# Seminar: building a nanobody against the PqqD family protein

Our target is a PqqD family protein from *Sphingomonas*.

Target sequence: MTIRQAAIGPDTIVVRNPDMPATCVDEELVILNVETGRYVGLDSIGRRIWDAIEMPTRVGDLCTSLAREFRGDAAAVEEDTTAFLHELAREALIGIQA

Starting nanobody, numbered sequentially from its first residue: QVQLQESGGGLVQAGGSLRLSCAASGNTSRIAVMGWYRQAPGKERELVASILRTGLTNYADSVKGRFTISRDNAKNTVYLQMNSLKPEDTAVYYCAAMRSNGFYYLNGDESYYDYWGQGTQVTVSS

A model of the two together, with the target as the first chain:
């Protein structure tokens, strides 16, 4: 069985990659991916999530907190947050732990 | 939906200058990056310059020092000032815009741009 990418679910733990330089521009964050030379931007929502995962964080807990904070539909928040985390993982900006 | 309208293209002699404009209309609140691409006959489309909502810029090496991207947030308009033009700058110039879903690229692949203008021709005669 070939595993290409770990799935992100409620029990997944995410953790930031500490080796990526970042700087704030207004309320957004710009991260240099030193491996690819790409500049990744996080808008104000993406930055809020980035700040929330400074420490290893269970995705389910993150989504519950975000849904409460933004008074959003829980399923929609989970879908959007998971997609965002996959983008971060694809750029190696976060690691995924079981 | 977002619409992008380019203007300012034309014919110019080598060493001359042109200023391209790109006006964005529609639901522009989620646009994080705007930029200019160009495509010469027989070549792949390439990035020229891009600019974040906050003013941070990125340029292709071939245009650094000659081209300047800027923006007017009140008009939802991005400009490309092109100086010291060369015949190899001849191309169709496209305005492009990238939405943010929390995550975006300043210097990312063209496939990440959601909206494109129809293009404006720039021709630099020798």
């Amino acid at each position: 069985m070939t595993i290409r990418q770990a799935a992100i679910g409620p029990d997944t733990i995410v953790v930031r990659n500490p080796d990526m330089p970042a700087t704030c521009v207004d309320e957004e964050l710009v991260i240099l991916n030193v491996e690819t030379g790409r500049y990744v931007g996080l808008d104000s929502i993406g930055r809020r999530i980035w700040d929330a995962i400074e420490m290893p964080t269970r995705v389910g807990d993150l989504c519950t907190s975000l849904a409460r904070e933004f008074r959003g539909d829980a399923a929609a928040v989970e879908e959007d947050t998971t997609a965002f985390l996959h983008e971060l993982a694809r750029e190696a900006l976060i690691g995924i732990q079981a | 939906q977002v619409q992008l309208q380019e203007s300012g293209g034309g014919l110019v002699q080598a060493g001359g200058s042109l200023r391209l404009s790109c006006a964005a209309s529609g639901n522009t609140s989620r646009i994080a990056v705007m930029g200019w691409y160009r495509q010469a006959p027989g070549k792949e489309r390439e990035l020229v310059a891009s600019i974040l909502r906050t003013g941070l810029t990125n340029y292709a090496d071939s245009v650094k020092g000659r081209f300047t991207i800027s923006r007017d947030n009140a008009k939802n308009t991005v400009y490309l000032q092109m100086n010291s033009l060369k015949p190899e700058d001849t191309a169709v110039y496209y305005c492009a815009a990238m939405r943010s879903n929390g995550f975006y690229y300043l210097n990312g692949d063209e496939s990440y741009y959601d909206y494109w203008g129809q293009g404006t021709q720039v021709t630099v005669s020798s």

Both the structures and the outcomes in this talk come from computation, not from the bench, so take every statement about binding as a forecast.

## CDR3 beside the target's helix

We begin in CDR3, the nanobody's third binding loop, with Y112W. In the starting design, which is our first current lead, the binder's Y112 makes no steady contact with the target. What does a larger aromatic ring do here?

The change is predicted to be neutral, and the lead stays as it is. W112 only grazes the target's E87, a helix residue. The extra ring surface probably finds too little to rest against.

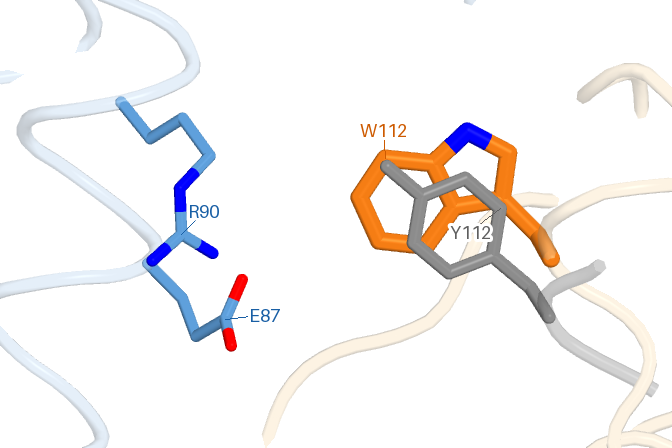
Close-up of Y112W with the target's E87 and R90; the old side chain is gray, the new one orange and the target's residues blue. Throughout, dashed lines are the polar contacts of just the one model drawn; the description keeps to bonds found in a majority of the models.

Next is Y105R, also in CDR3. The binder's Y105 lies against the target's R38, V40 and E91, and it hydrogen-bonds to E91. Arginine swaps that ring for a long, positively charged chain.

This mutant ranks about level with the current lead, so Y105 stays. R105 forms salt bridges with the target's E87 and E91, but it also sits close to the target's R90, another positive charge. Attraction and repulsion may roughly cancel.

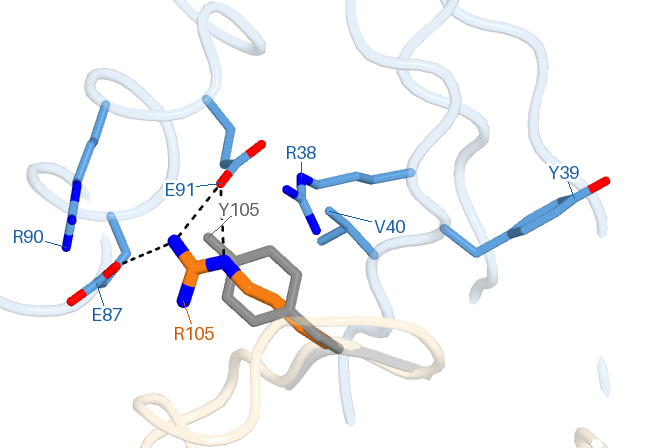
Close-up of Y105R with the target's R38, Y39, V40, E87, R90 and E91.

## CDR3 across the strand edge

One position back, we try Y104R. The binder's Y104 hydrogen-bonds to the target's E28, pairs backbone to backbone with G41, and rests on G41, L42 and D43.

The mutant is expected to be a weaker binder, and the lead is kept. The model gives no placement for R104 that we can trust, so there are no new contacts to read. A charged chain is plausibly a poor partner for the greasy L42.

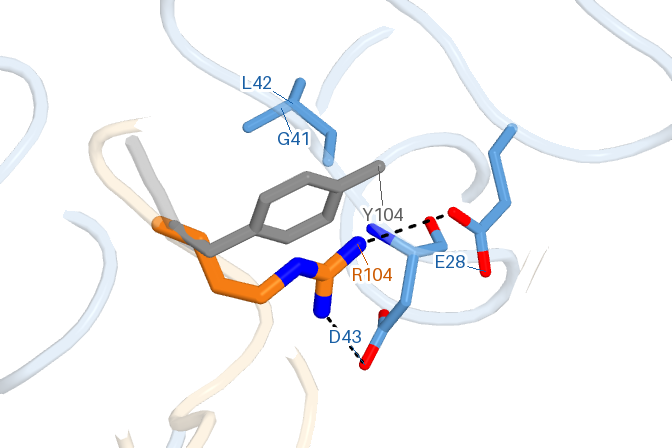
Close-up of Y104R with the target's E28, G41, L42 and D43.

Now three changes at once: L56I + L106F + Y112D. L56, in the second binding loop, CDR2, has no steady contact, and neither does Y112. L106 in CDR3 pairs its backbone with that of the target's Y39 and packs against the same residue.

Together they are predicted to be neutral, and none is carried forward. F106 keeps both contacts with Y39, I56 lightly brushes V25, and D112 touches nothing steadily. Y105 gains a hydrogen bond to the target's R38. With so little changed at the interface, a level result is unsurprising, though opposing effects could hide inside the trio.

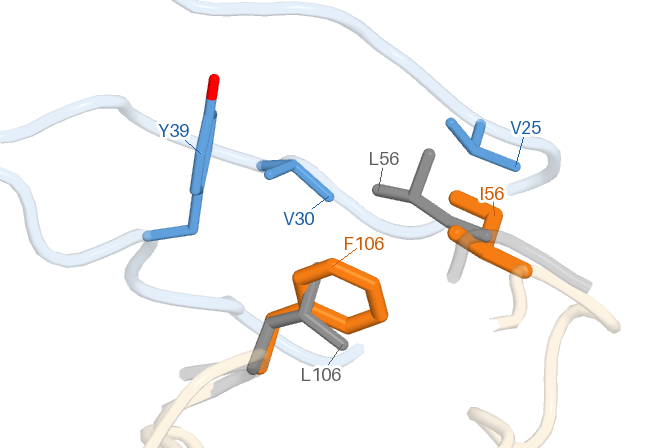
Close-up of L106F and L56I with the target's V25, V30 and Y39.

## CDR3 around the D43 loop

S100A takes us to the target's D43, which sits in a loop. The binder's S100 hydrogen-bonds to it, and alanine has no hydroxyl with which to do the same.

The change is predicted to be tolerated, no better and no worse than the current lead, which remains. A100 rests against D43 instead. That hydrogen bond probably contributes little overall, perhaps because water can satisfy both partners when it is gone.

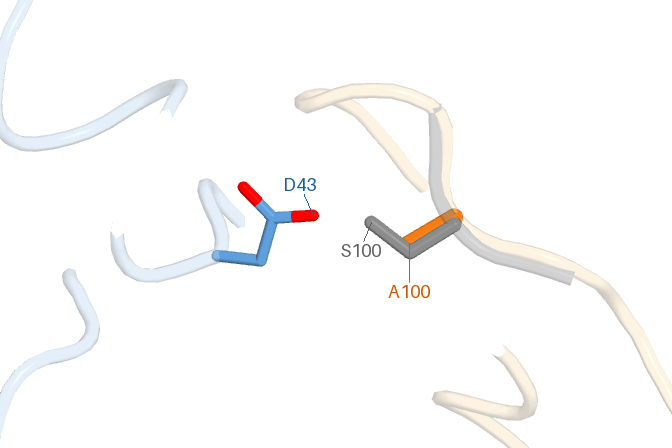
Close-up of S100A with the target's D43.

Back at 104, the mutant is Y104H. The tyrosine is still the one that bonds to the target's E28, pairs with G41 and covers G41, L42 and D43. Histidine keeps a ring, but a smaller and more polar one.

It ranks worse, and Y104 stays. Again the modelled position of the new side chain is too uncertain to interpret. The more polar ring may simply suit L42 less well.

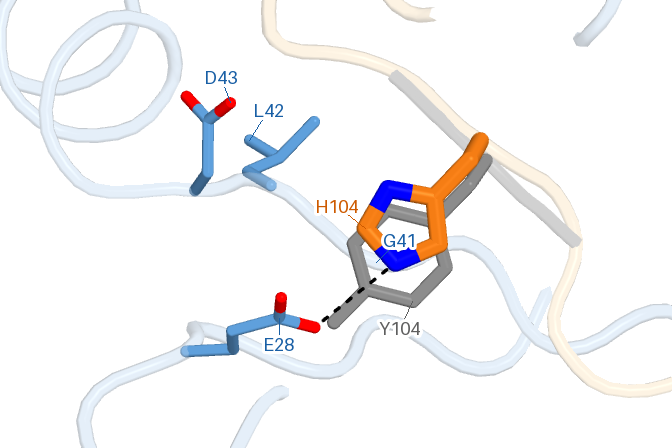
Close-up of Y104H with the target's E28, G41, L42 and D43.

Next comes G102I. G102 has no side chain to offer; it meets the target's D43 through backbone hydrogen bonds alone. Isoleucine adds a branched, greasy side chain.

The change is predicted to be beneficial, and G102I becomes the current lead. I102 keeps a backbone hydrogen bond to D43 and now packs on the target's I45, G46 and F84. Around it, S100 trades D43 for E28, Y104 lets go of E28, N101 pairs its backbone with D43, and F103 reaches L42. The likeliest reason is the new hydrophobic contact with I45 and F84.

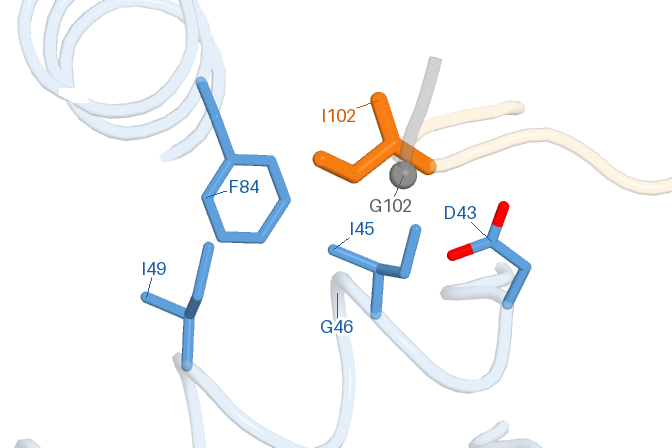
Close-up of G102I with the target's D43, I45, G46, I49 and F84.

## Positions 104 and 105 in the new setting

With I102 in place, we test Y104F. In this lead, Y104 pairs backbone to backbone with the target's G41 and packs on G41 and L42. Phenylalanine differs from it only by the missing hydroxyl.

The mutant is expected to be a far weaker binder, and the lead holds. Yet F104 makes the same contacts as Y104. The losses lie elsewhere: the binder's R30 gives up a salt bridge with D43, S100 its hydrogen bond to E28, and I102 its packing on G46. Why such a small edit would do this, the contacts do not say.

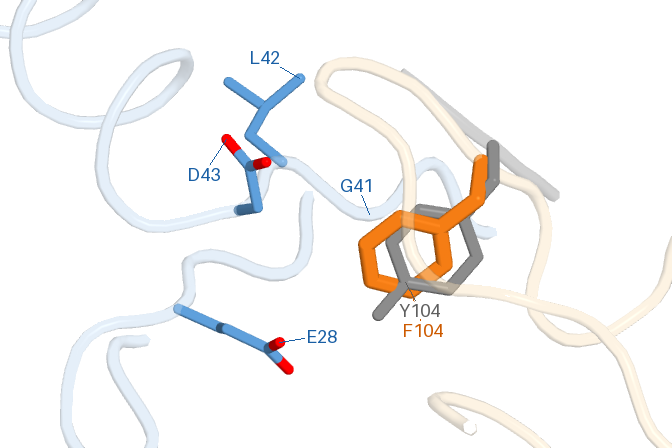
Close-up of Y104F with the target's E28, G41, L42 and D43.

Y105R returns, now on the new lead. Y105 still packs on the target's R38, V40 and E91 and hydrogen-bonds to E91.

This time the change is predicted to be strongly deleterious, and Y105 stays. No reliable position emerges for R105, so the earlier salt bridges cannot be assumed here. Losing the aromatic surface is a reasonable suspect, but the same edit was neutral before, so the setting clearly matters.

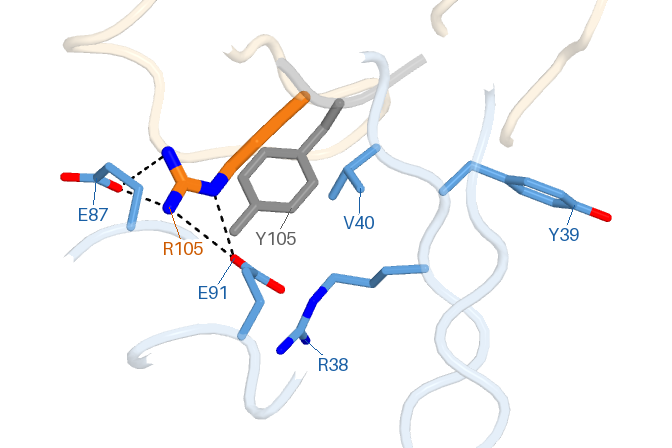
Close-up of Y105R with the target's R38, Y39, V40, E87 and E91.

Y105I asks a different question of the same tyrosine. Isoleucine is greasy like the ring, but it has no group that can hydrogen-bond to E91.

It ranks far worse, and the lead is unchanged. I105 still packs on R38, V40 and E91, so what goes missing at this position is the hydrogen bond, a likely part of the cost. Other contacts move too: R30 loses its salt bridge with D43, and L106 its packing on V30.

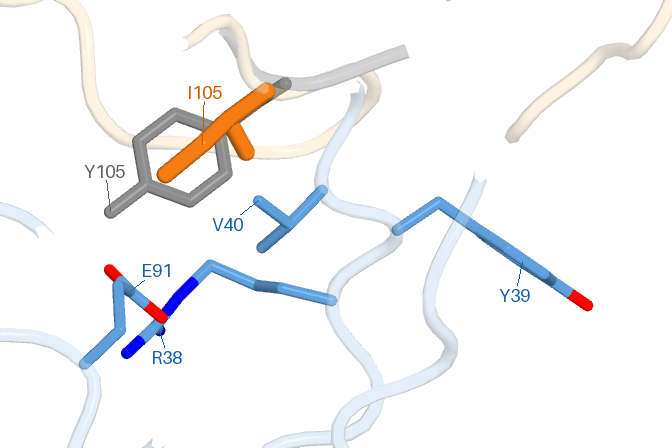
Close-up of Y105I with the target's R38, Y39, V40 and E91.

Y104K puts a flexible positive chain where Y104 packs on the target's G41 and L42 and pairs with the backbone of G41.

The mutant is predicted to be far worse than the current lead, which stays. K104 cannot be placed with confidence. As with arginine, a charged group probably gains little beside L42.

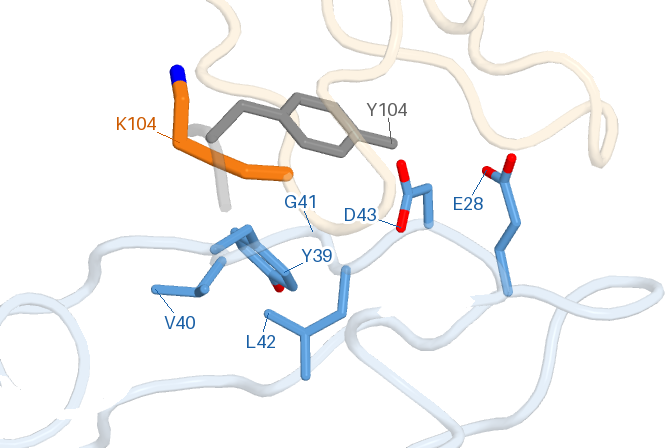
Close-up of Y104K, laid onto the earlier design's pose, with the target's E28, Y39, V40, G41, L42 and D43.

Another triple follows: I102G + F103G + Y104W. I102 packs on the target's I45, G46 and F84; F103 covers V40, L42, F84, E87 and L88; Y104 holds G41 and L42.

Together they are predicted to be severely damaging, and none is kept. The whole binder shifts. W104 now lies on F84 and E87, G102 scarcely meets F84, and G103 keeps only a backbone pairing with D43. Removing two greasy side chains probably costs more than one tryptophan returns, though the three effects cannot be separated.

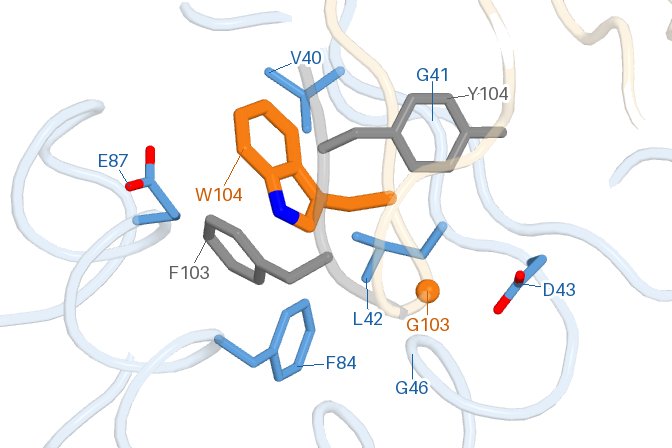
Close-up of F103G and Y104W, with the old binder laid onto the new pose, and the target's V40, G41, L42, D43, G46, F84 and E87.

## Positions 101 and 102 over D43 and the helices

I102K is next. I102 packs on the target's I45, G46 and F84 and hydrogen-bonds to D43 through its backbone.

On its own, this change ranks worse, and I102 remains. K102 keeps the backbone link and packs on I45, I49 and F84, so its own contacts look healthy. R30, however, loses its salt bridge with D43, and S100 swings from E28 back to D43. Those losses may matter, but the cause is not clear.

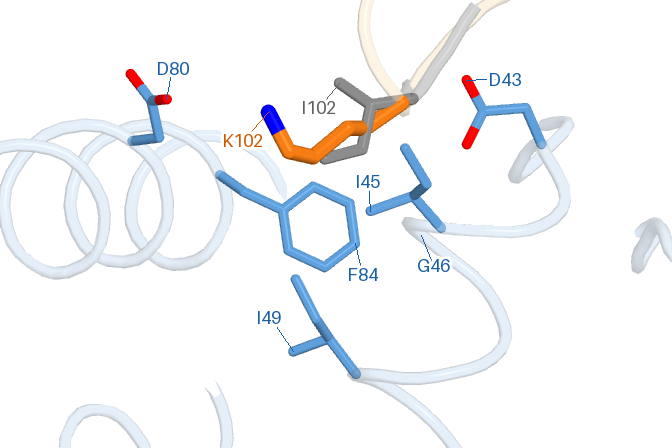
Close-up of I102K with the target's D43, I45, G46, I49, D80 and F84.

One residue earlier, the mutant is N101K. N101 touches the target only through a backbone pairing with D43.

The change is predicted to be advantageous, so N101K joins G102I in the current lead. K101 shows the same backbone pairing and no new contact, so the contacts do not explain the gain. A longer-range attraction between lysine's positive charge and the acidic D43 is possible, no more.

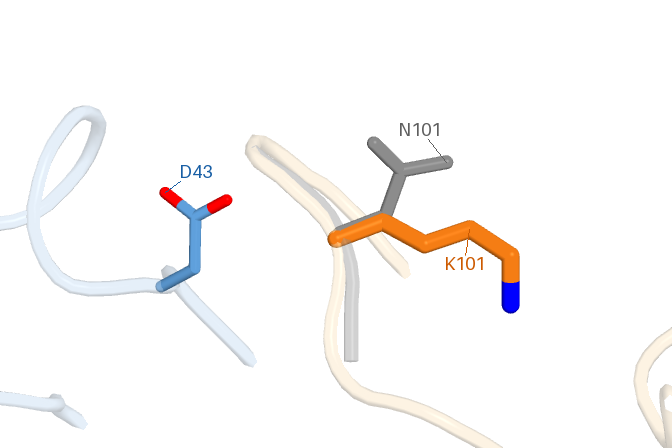
Close-up of N101K with the target's D43.

## CDR2 and CDR3 along the target's strand

N107G removes a whole side chain. N107 uses it to hydrogen-bond to the backbone of the target's G37 and Y39, and it also packs on R38 and Y39.

The mutant is expected to be a far weaker binder, and N107 stays. G107 has no steady contact left, while R53 loses V25 and L106 loses V40. Glycine simply has no side chain to make those hydrogen bonds, which probably accounts for much of the drop.

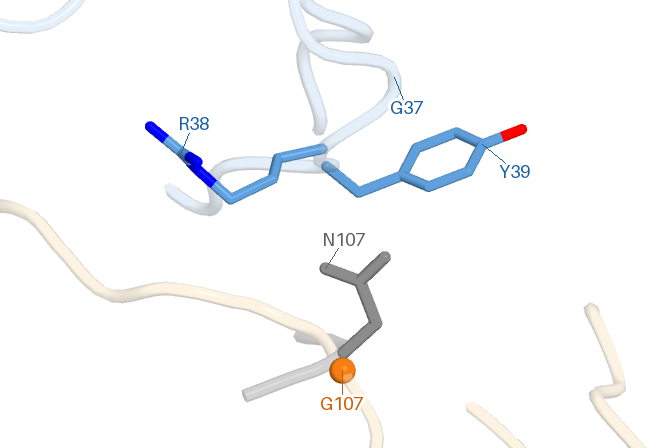
Close-up of N107G with the target's G37, R38 and Y39.

Then L56Y + I102K + Y104I. In the current lead, L56 packs on the target's Y39, I102 on I45, G46 and F84, and Y104 on G41, where it also pairs through its backbone.

The trio ranks better and becomes the current lead, with all three changes carried forward. Y56 still packs on Y39, I104 keeps both G41 contacts, and K102 holds I45, F84 and the backbone bond to D43. L52 now reaches Y39, and L106 reaches G41. This added packing may help, but no single change can claim the credit.

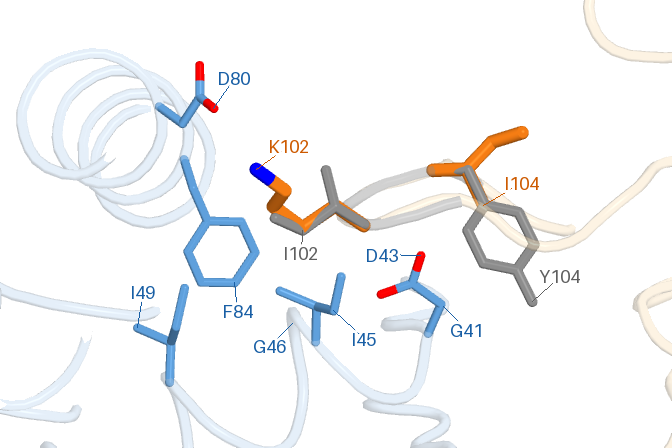
Close-up of I102K and Y104I with the target's G41, D43, I45, G46, I49, D80 and F84.

L106I moves one methyl group. L106 packs on the target's V30, Y39, V40 and G41 and pairs with the backbone of Y39.

It is predicted to be highly deleterious, and L106 stays. I106 keeps V30, Y39 and the pairing but loses V40 and G41; L52 also leaves Y39, and T54 leaves V30. Isoleucine's different branching probably fills this space less well.

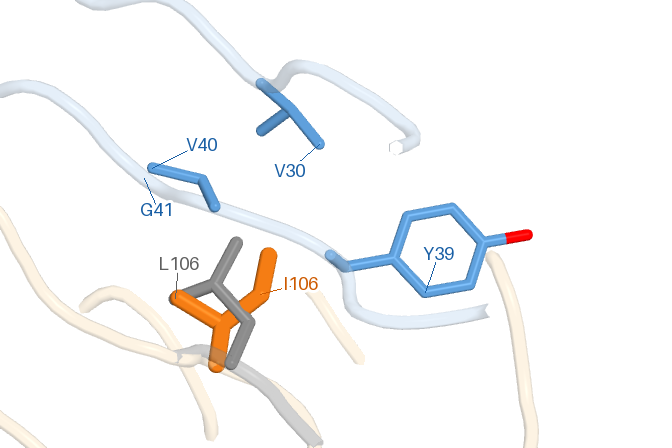
Close-up of L106I with the target's V30, Y39, V40 and G41.

## The final design

The best design overall is therefore the last lead, which carries L56Y + N101K + G102K + Y104I relative to the start. It is predicted to bind far better than the starting nanobody.

Final sequence: QVQLQESGGGLVQAGGSLRLSCAASGNTSRIAVMGWYRQAPGKERELVASILRTGYTNYADSVKGRFTISRDNAKNTVYLQMNSLKPEDTAVYYCAAMRSKKFIYLNGDESYYDYWGQGTQVTVSS

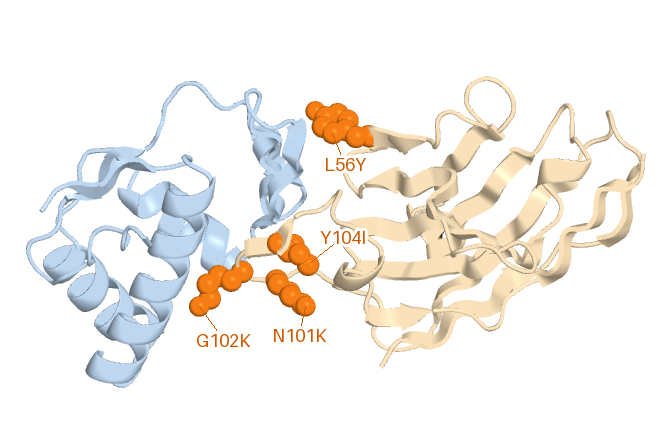
The whole final complex, with the target pale blue, the binder pale orange and the side chains that differ from the start shown as orange spheres.

## What this target wants from a binder

The predictions favor a CDR3 that runs along the target's strand while reaching its helices. Position 107 wants asparagine, whose side chain bonds to the target's backbone; glycine is one to avoid. Position 106 favors leucine over isoleucine, while phenylalanine was tolerated only as part of a group, in the starting design.

At 105, keep tyrosine: it combines a ring with a hydrogen bond to E91. Arginine was neutral at first but costly later. F103 covers a broad greasy patch, and losing it alongside other changes went badly.

Position 104 calls for care. Arginine, histidine and lysine all fared worse, but so did phenylalanine, so greasiness alone is not the rule. Isoleucine works in the final combination.

At 102, a side chain that reaches I45 and F84 looks useful. Isoleucine beat glycine, while lysine did worse alone and succeeded only in company. Lysine at 101 is favored for reasons the contacts leave open, and tyrosine at 56 comes with the same shared credit as its partners. In CDR2, R53 forms a salt bridge with E28 that is worth keeping, though no change tested it directly.